How does an antibody grip a surface crowded with negative charge? On this target, a PTS EIIA type-4 domain-containing protein from Gemmatimonadetes, the site ran along an acidic helix and across the neighboring strand and loops, with small hydrophobic patches among the carboxylates. Any binder had to cover those patches while accommodating charges that are costly to pull out of water. Every structure and outcome described here came from computation, and none was measured at the bench.

The target sequence: MTNSRVRGVVVAHAELAQALVSAVEAISGVSGALHAVSNEGLGPDELADIIGEAVGGAEAVLFVDLAGGSCGLAGLRHVRERGASAWITGVNLPMLLDFVFHREMPIEALVPRLLRKGQAGQRAHPSPPAGTD

The starting antibody Fv: VH: EVQLQQSGAELVRPGASVKLSCTASGFPFRPRLMHWVKQRPEQGLEWIGRIFLRSGKTEYDPSFQGKATITADTSSNTAYLELSSLTSEDTAVYYCTRVDPSVGFAMAYWGQGTSVTVSS VL: DIQMTQSPASLSASVGETVTITCRASGNIIRLLAWYQQKQGKSPQLLVYNANNLADGVPSRFSGSGSGTQYSLKINSLQPEDFGSYYCQHYRNNYPFTFGGGTKLEVK

Predicted complex (target, then binder):
């Protein structure tokens, strides 16, 4: 059995996926961990083919911009067909930066971590009231 | 060994059709897309079109609509390019290519090319 | 559709010189641009992708730059193996993936 690090595939509208990947590479100095996929010009089946090409034979985390759009549906379809990949929506830079430094982790531990790191990167001022949900 | 192996050279008469093949082998995972590119003698590269291997959907440069037909057999990882109503303008080398997402979906893999010569 | 205008069409240079090849797109290709090298009798080979990233194994004397509609490939300190033809190509989805007309780089 060949062991390989988890691959990251960012699936998003317009130029967003490439912009996120480029930003992560610039900030982290790490390349090759993330692959960008845009839904531009692609129907659902074609987007699924492009995602499949990006994942290849690897275990992967699909980082999607929106759950309810074509990117989200294509990502979910891929996970249901492959089973070895995971799907996270609402991608942001904190999440992706954490991924590139921790992608040696098993995917079942990695995904909950990535969710926490992505959410922890969100702050607001004024702060929401504590204990109100 | 990773490769795109193309069918052999073709000598055909004007008005005929020809069907070229390209088989992907040695890749750790099945291809999902294949592209075709034309190069006339002493001229540049022209993108013909691509096929999404799972769905069978094709996309063509408008200048090849009605001239080229791309098909595939996914069980054998083989794509085909059929050229119809051949003329001297179809004399060229035809390449199949595969993109690689690790290089931004640029054409990282090229077949050896198939020479098609149209002569009377 | 997006047309790629590549210049010059041919270029003579000596080993050790620095050369620049340019490619202009008729519409924004958002840095989805590759450069290929083709030596006589061989298939094209990828040099640069996404405008400024070198493919694996490509010498650092090659560099790509540009954004929007203007792009260039620079070759510092030409080596004998650099002579051949060069092509740009955009690969923005929803448009045919057109190539530039090519540049033949010949030894002076």
């Amino acid at each position: 059995m060949t062991n390989s690090r988890v691959r990251g595939v960012v699936v998003a509208h317009a130029e967003l996926a490439q912009a996120l990947v480029s930003a992560v590479e610039a900030i982290s100095g790490v390349s090759g961990a993330l692959h960008a996929v845009s839904n531009e010009g692609l129907g659902p089946d074609e987007l699924a083919d492009i995602i499949g090409e990006a994942v290849g034979g690897a275990e992967a985390v699909l980082f999607v911009d929106l759950a309810g759009g074509s990117c989200g549906l294509a990502g979910l379809r891929h996970v249901r067909e492959r089973g070895a990949s995971a799907w996270i929506t609402g991608v942001n830079l904190p999440m992706l930066l954490d991924f590139v430094f921790h992608r040696e982790m098993p995917i079942e531990a990695l995904v909950p971590r990535l969710l926490r790191k992505g959410q922890a990167g969100q702050r607001a001022h004024p702060s929401p009231p504590a204990g109100t949900d | 060994e990773v490769q795109l192996q193309q069918s052999g050279a073709e000598l055909v008469r004007p008005g005929a059709s020809v069907k070229l093949s390209c088989t992907a082998s040695g890749f750790p995972f099945r291809p999902r897309l294949m592209h075709w590119v034309k190069q006339r003698p002493e001229q540049g590269l022209e993108w013909i079109g691509r096929i999404f291997l799972r769905s069978g959907k094709t996309e063509y440069d408008p200048s090849f609509q009605g001239k080229a037909t791309i098909t595939a057999d996914t069980s054998s990882n083989t794509a085909y390019l059929e050229l119809s109503s051949l003329t001297s303008e179809d004399t060229a080398v035809y390449y199949c290519t595969r993109v690689d997402p690790s290089v931004g979906f640029a054409m990282a893999y090229w077949g050896q090319g198939t020479s098609v010569t149209v002569s009377s | 559709d997006i047309q790629m205008t590549q210049s010059p069409a041919s270029l003579s240079a000596s080993v050790g010189e620095t050369v620049t090849i340019t490619c202009r797109a008729s519409g924004n290709i958002i840095r989805l641009l590759a450069w290929y090298q083709q030596k006589q009798g061989k298939s094209p080979q990828l040099l640069v992708y996404n405008a400024n990233n070198l493919a694996d194994g490509v010498p650092s004397r090659f560099s790509g730059s540009g954004s929007g509609t203007q792009y260039s490939l620079k070759i510092n300190s030409l080596q004998p193996e650099d002579f051949g033809s060069y092509y740009c190509q955009h690969y923005r989805n929803n448009y045919p993936f057109t190539f530039g007309g090519g540049t033949k780089l010949e030894v002076k």

H: and L: mark the antibody's heavy and light chains, and residues without a prefix belong to the target. Numbering runs sequentially along each chain and follows no antibody scheme.

In the starting model, H:L33, H:F52 and H:F105 gathered around I50 on the acidic helix. Beside them, H:R32 formed a salt bridge with D49 and H:R98 with E53, while L:R92 reached E40 in a nearby loop. Each variant was built on the parent sequence, meaning the best design up to that point, and compared with it.

It seemed that H:F52K, placed in the parent sequence, was very unfavorable to predicted binding. The phenylalanine in CDR-H2 had rested against L42, E46, D49 and I50, and with lysine the antibody could no longer be placed reliably on the target. A positive charge might look well suited to those acids, but a flexible lysine probably could not replace the ring's broad nonpolar face.

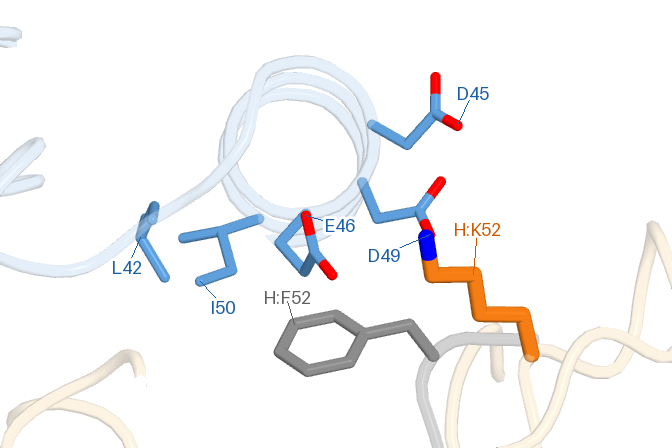
H:F52K beside L42, E46, D49 and I50, with the old side chain in gray, the new one in orange and target residues in blue. Throughout, dashed lines are the polar contacts of just the one model drawn; the discussion ignores those that don't recur across predictions.

The H:F52A/H:R98M variant was predicted to bind far less tightly than the parent. Alanine removed the same ring, and methionine left CDR-H3 without the charge that had paired with E53. Again, no dependable binding pose emerged. Either loss could have contributed, though the result was consistent with a need for phenylalanine at H:52.

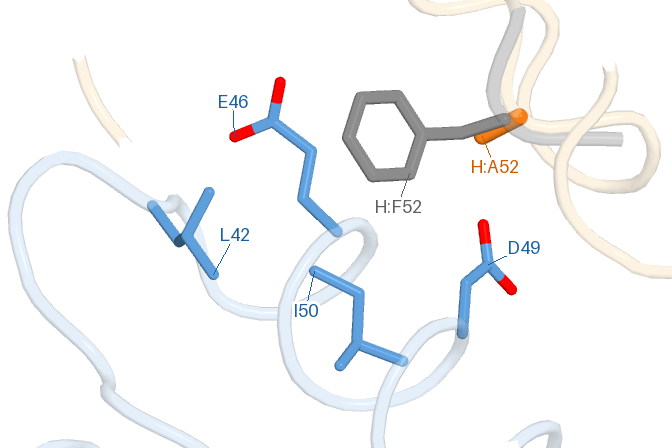
H:F52A with target residues L42, E46, D49 and I50.

After H:R32L/H:E59R/H:R98Q, the computed affinity was lower. Leucine in CDR-H1 still lay against D49 and E53 but gave up the salt bridge to D49 and a backbone hydrogen bond to E53. Glutamine at H:98 reduced the E53 salt bridge to a hydrogen bond. The new H:R59 hydrogen-bonded to the backbone of G41, which apparently did not make up for leaving the acidic helix short of positive partners.

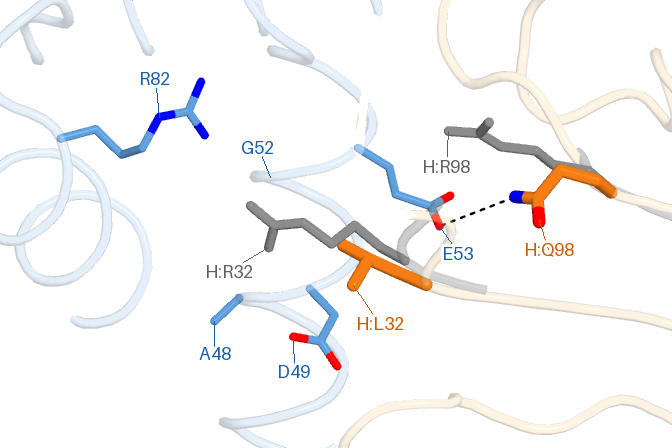
H:R32L and H:R98Q near D49, G52, E53 and R82.

Basically, L:N53R pushed predicted binding upward. The asparagine in CDR-L2 had made no lasting contact with the target, whereas arginine reached E25 and formed a salt bridge. A longer, positive side chain seemed to recruit an acid at the rim without disturbing the center. This variant became the parent sequence.

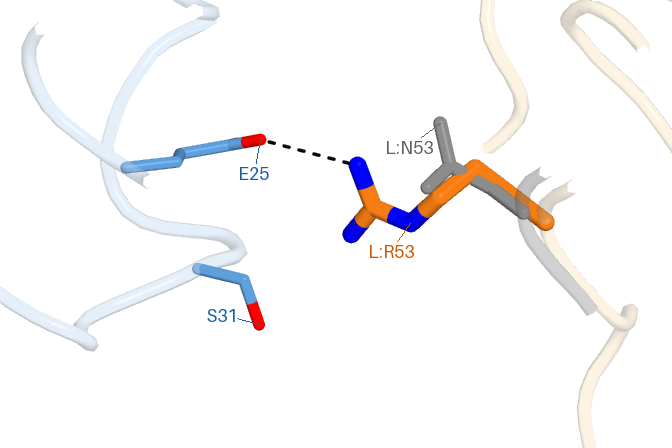
L:N53R with E25 and S31.

In that new parent, H:R32Q/H:S55H/H:F105H appeared unfavorable to modelled binding. Glutamine kept the backbone hydrogen bond to E53 but lost the D49 salt bridge. Histidine at H:55 traded serine's hydrogen bond to E46 for one to D49. In CDR-H3, H:H105 bonded to the backbone of A36 but gave up the phenylalanine's contacts with V37, I50 and A54. A polar ring was plausibly a poor match for that greasy patch, and new salt bridges from H:R54 and H:K57 did not rescue the combination.

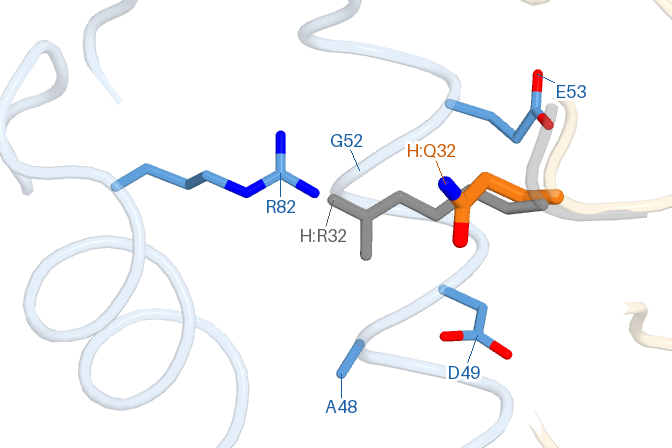
H:R32Q near D49, G52, E53 and R82.

With L:N94G, the complex was expected to hold about as tightly as the parent's. The asparagine in CDR-L3 had leaned against G41, and glycine only grazed it. That side chain evidently contributed little, and the parent was kept.

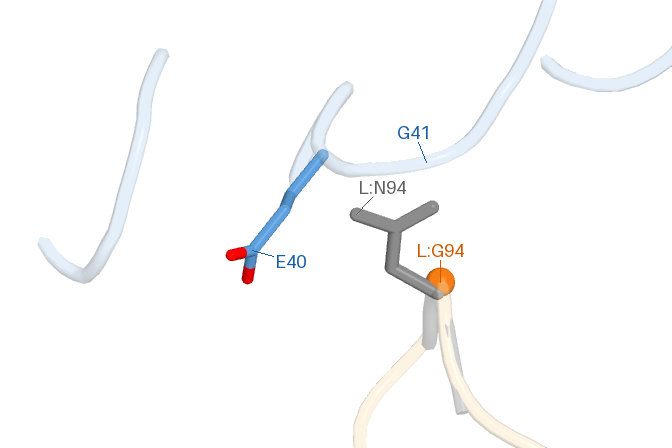
L:N94G next to E40 and G41.

Following H:F52L/H:L53F/L:I30L, predicted affinity was much lower. In the parent, H:L53 had only skimmed D49 and L:I30 had rested on E15, but the variant yielded no trustworthy pose in which to trace new contacts. Leucine kept H:52 hydrophobic, so the flat shape of phenylalanine may have mattered as well, although the two accompanying substitutions left that uncertain.

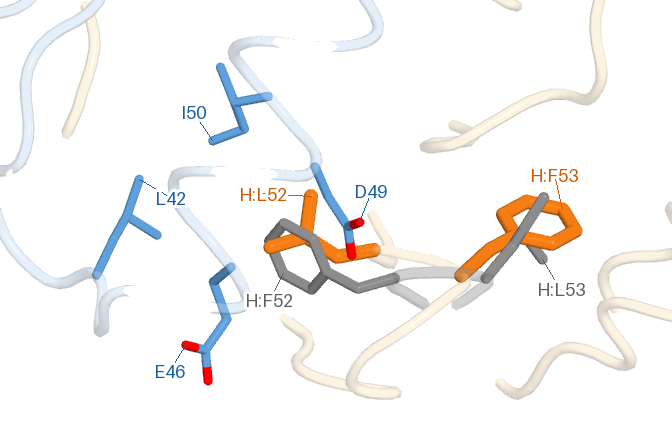
H:F52L and H:L53F with L42, E46, D49 and I50.

H:R30P/L:N93Q moved computed binding up. The arginine in CDR-H1 had no stable partner, and proline just brushed E53. Glutamine in CDR-L3 kept the asparagine's faint contacts with E40 and L42 and extended toward I50. The clearer changes came elsewhere: H:S55 gained a backbone hydrogen bond to D49, H:P101 gained one to H35, and L:L32 settled against Q18. The substituted residues' own contacts explained little, so a subtle reseating of the loops was a possible cause. Both substitutions were carried forward.

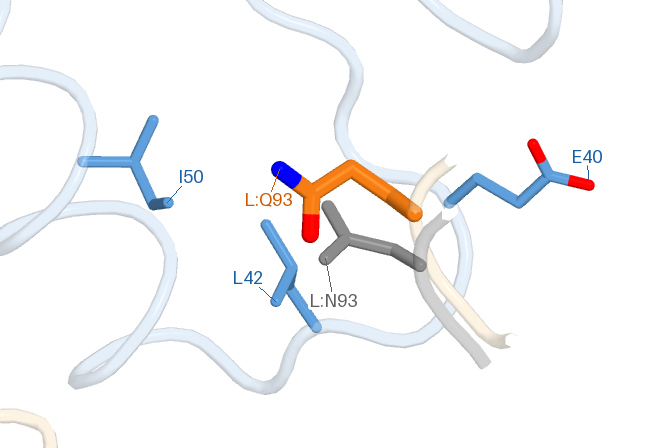
L:N93Q with E40, L42 and I50.

Added to this parent, H:R54Y/L:R53N seemed inconsequential for predicted binding. Tyrosine in CDR-H2 retained the backbone hydrogen bond to D49, while shedding both a salt bridge to E81 and an awkward closeness to R77. The light-chain reversion removed the E25 salt bridge and a hydrogen bond to S31. Since L:R53 had helped earlier, perhaps the tyrosine offset its loss, or perhaps it mattered less in this background. The parent kept both arginines.

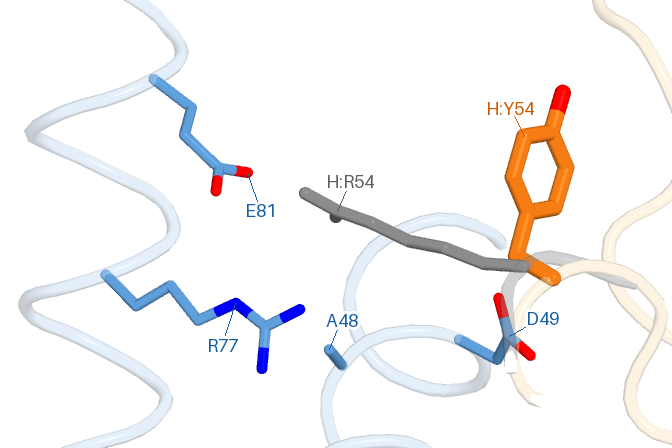
H:R54Y among A48, D49, R77 and E81.

The complex with the L:L32R/L:N94D variant was modelled as weaker than the parent's. Arginine in CDR-L1 largely gave up the leucine's contact with Q18, and aspartate put a negative charge beside E40. The H:P101 bond to H35 and a salt bridge between L:R92 and E15 also disappeared. Because glycine had been tolerated at L:94, repulsion was a likelier problem there than the loss of asparagine, though L:R32 may have shared the blame.

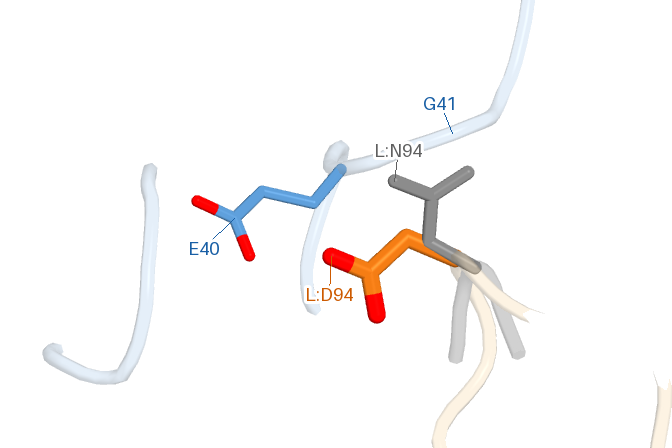
L:N94D next to E40 and G41.

After H:L33M/H:K57R/H:P101D, the expected affinity was far lower. Methionine preserved the contacts with I50 and E53, and the new side chains at H:57 and H:101 formed salt bridges with E46 and R7, respectively. However, the proline's snug fit against H35 and E53 was gone, H:F52 slipped away from L42 and D49, and H:R54 swapped its backbone hydrogen bond to D49 for a salt bridge. Losing a rigid proline may have loosened CDR-H3. Whatever the cause, extra ion pairs were not enough.

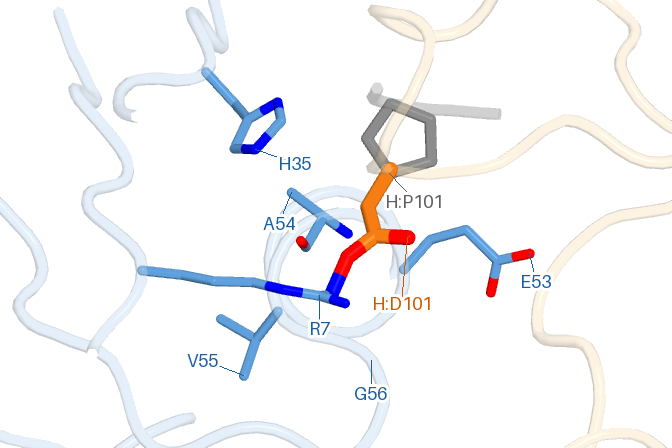
H:P101D with R7, H35, E53 and A54.

In effect, L:I30V/L:N94Q left predicted binding where it was. The smaller valine still lay against E15, and glutamine stayed with E40 while letting go of G41. Elsewhere, H:K57 gained a salt bridge to E46 as the H:P101 bond to H35 and the L:L32 contact with Q18 lapsed. Both positions seemed to accept conservative changes, and the parent stood.

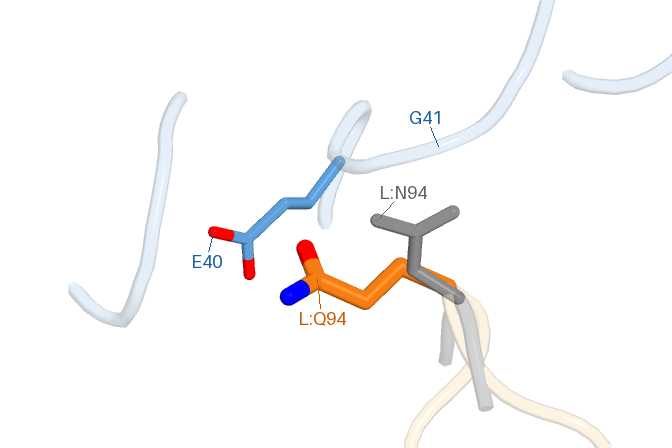
L:N94Q next to E40 and G41.

H:S55Y, on its own, looked unfavorable to computed binding. The small CDR-H2 serine had hydrogen-bonded to E46 and made a backbone hydrogen bond with D49. Tyrosine lost both, instead lying across D45, D49 and R77 and bonding to R77. H:F52 lost touch with L42, the backbone bonds involving H:R54 and H:P101 went, and H:E59 came close to the like-charged E46. The bulky ring probably nudged the loop out of its seat.

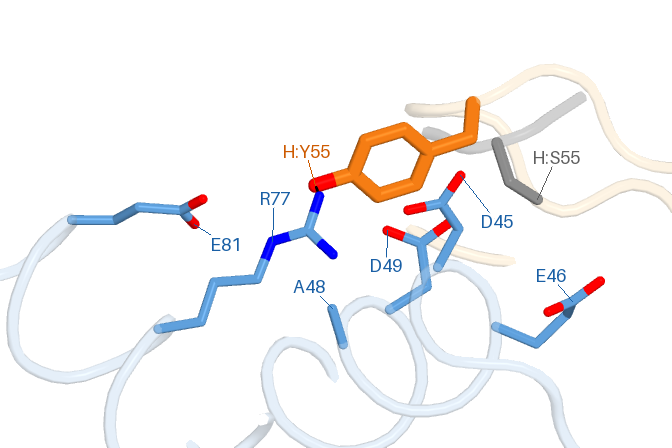
H:S55Y among D45, E46, D49 and R77.

The H:R32S/H:S102Y/L:R92M variant was predicted to bind much more weakly than the parent. Serine could not maintain the D49 salt bridge, and methionine abandoned those with E15 and E40. In CDR-H3, tyrosine reached further than the old serine, lying against R7 and H35 and hydrogen-bonding to R7. Stripping positive charge from two parts of an acidic site likely outweighed that gain.

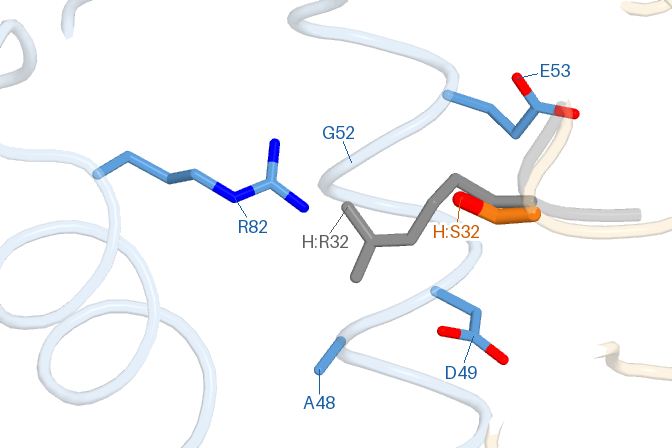
H:R32S near D49, G52, E53 and R82.

With H:L33F/H:S102D/L:N94G in place, the modelled affinity was higher. Phenylalanine covered I50 and E53, as leucine had, but with a broader face. Where H:S102 had hardly reached H35, aspartate hydrogen-bonded to it and formed a salt bridge with R7, this time with H:P101 intact. Glycine made a backbone-to-backbone hydrogen bond with E40. Some CDR-H2 contacts were lost, including that of H:F52 with L42. Glycine alone had been neutral in an earlier parent, which pointed toward the heavy-chain substitutions without separating them. All three were kept.

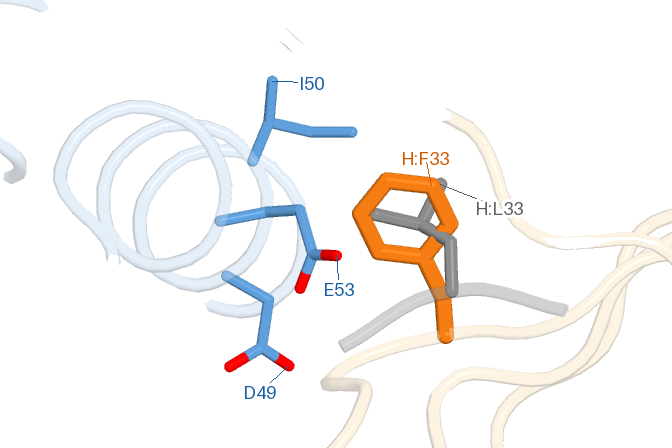
H:L33F with D49, I50 and E53.

That variant was the best design overall. It carried H:R30P/H:L33F/H:S102D and L:N53R/L:N93Q/L:N94G, had a confidently modelled interface, and was predicted to bind far better than the starting antibody.

The final sequence: VH: EVQLQQSGAELVRPGASVKLSCTASGFPFPPRFMHWVKQRPEQGLEWIGRIFLRSGKTEYDPSFQGKATITADTSSNTAYLELSSLTSEDTAVYYCTRVDPDVGFAMAYWGQGTSVTVSS VL: DIQMTQSPASLSASVGETVTITCRASGNIIRLLAWYQQKQGKSPQLLVYNANRLADGVPSRFSGSGSGTQYSLKINSLQPEDFGSYYCQHYRQGYPFTFGGGTKLEVK

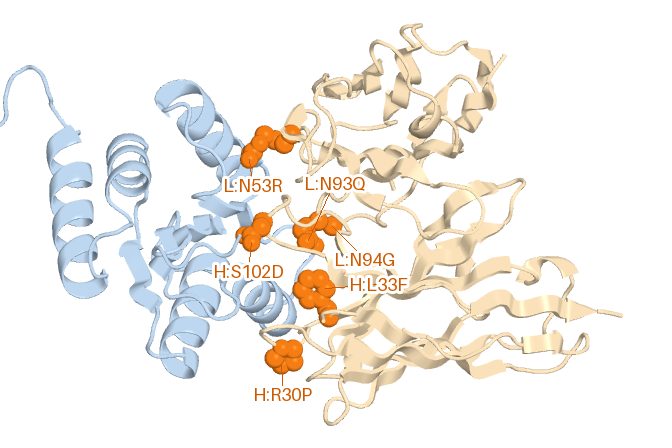
The final complex, with the target in pale blue, the antibody in pale orange and side chains that differ from the start as orange spheres.

For this target, the predictions favored a hydrophobic center ringed by matched charges. Phenylalanines at H:33, H:52 and H:105 surrounded I50, and every variant that replaced H:F52 lost its pose. Arginines at H:32 and H:98 answered D49 and E53, L:R92 answered E15 and E40, and L:R53 added a useful, possibly dispensable, link to E25. The favored place for an acid was H:102, facing R7 and H35, with proline retained at H:101 and a small serine at H:55. L:94 accepted several neutral residues.

The predictions argued against bulk at H:55 and, from combined substitutions only, against removing the arginines that faced D49, E53 and E40, putting an acid beside E40, or making H:105 polar. New salt bridges accompanied predicted gains only when the nonpolar core around I50 stayed largely in place.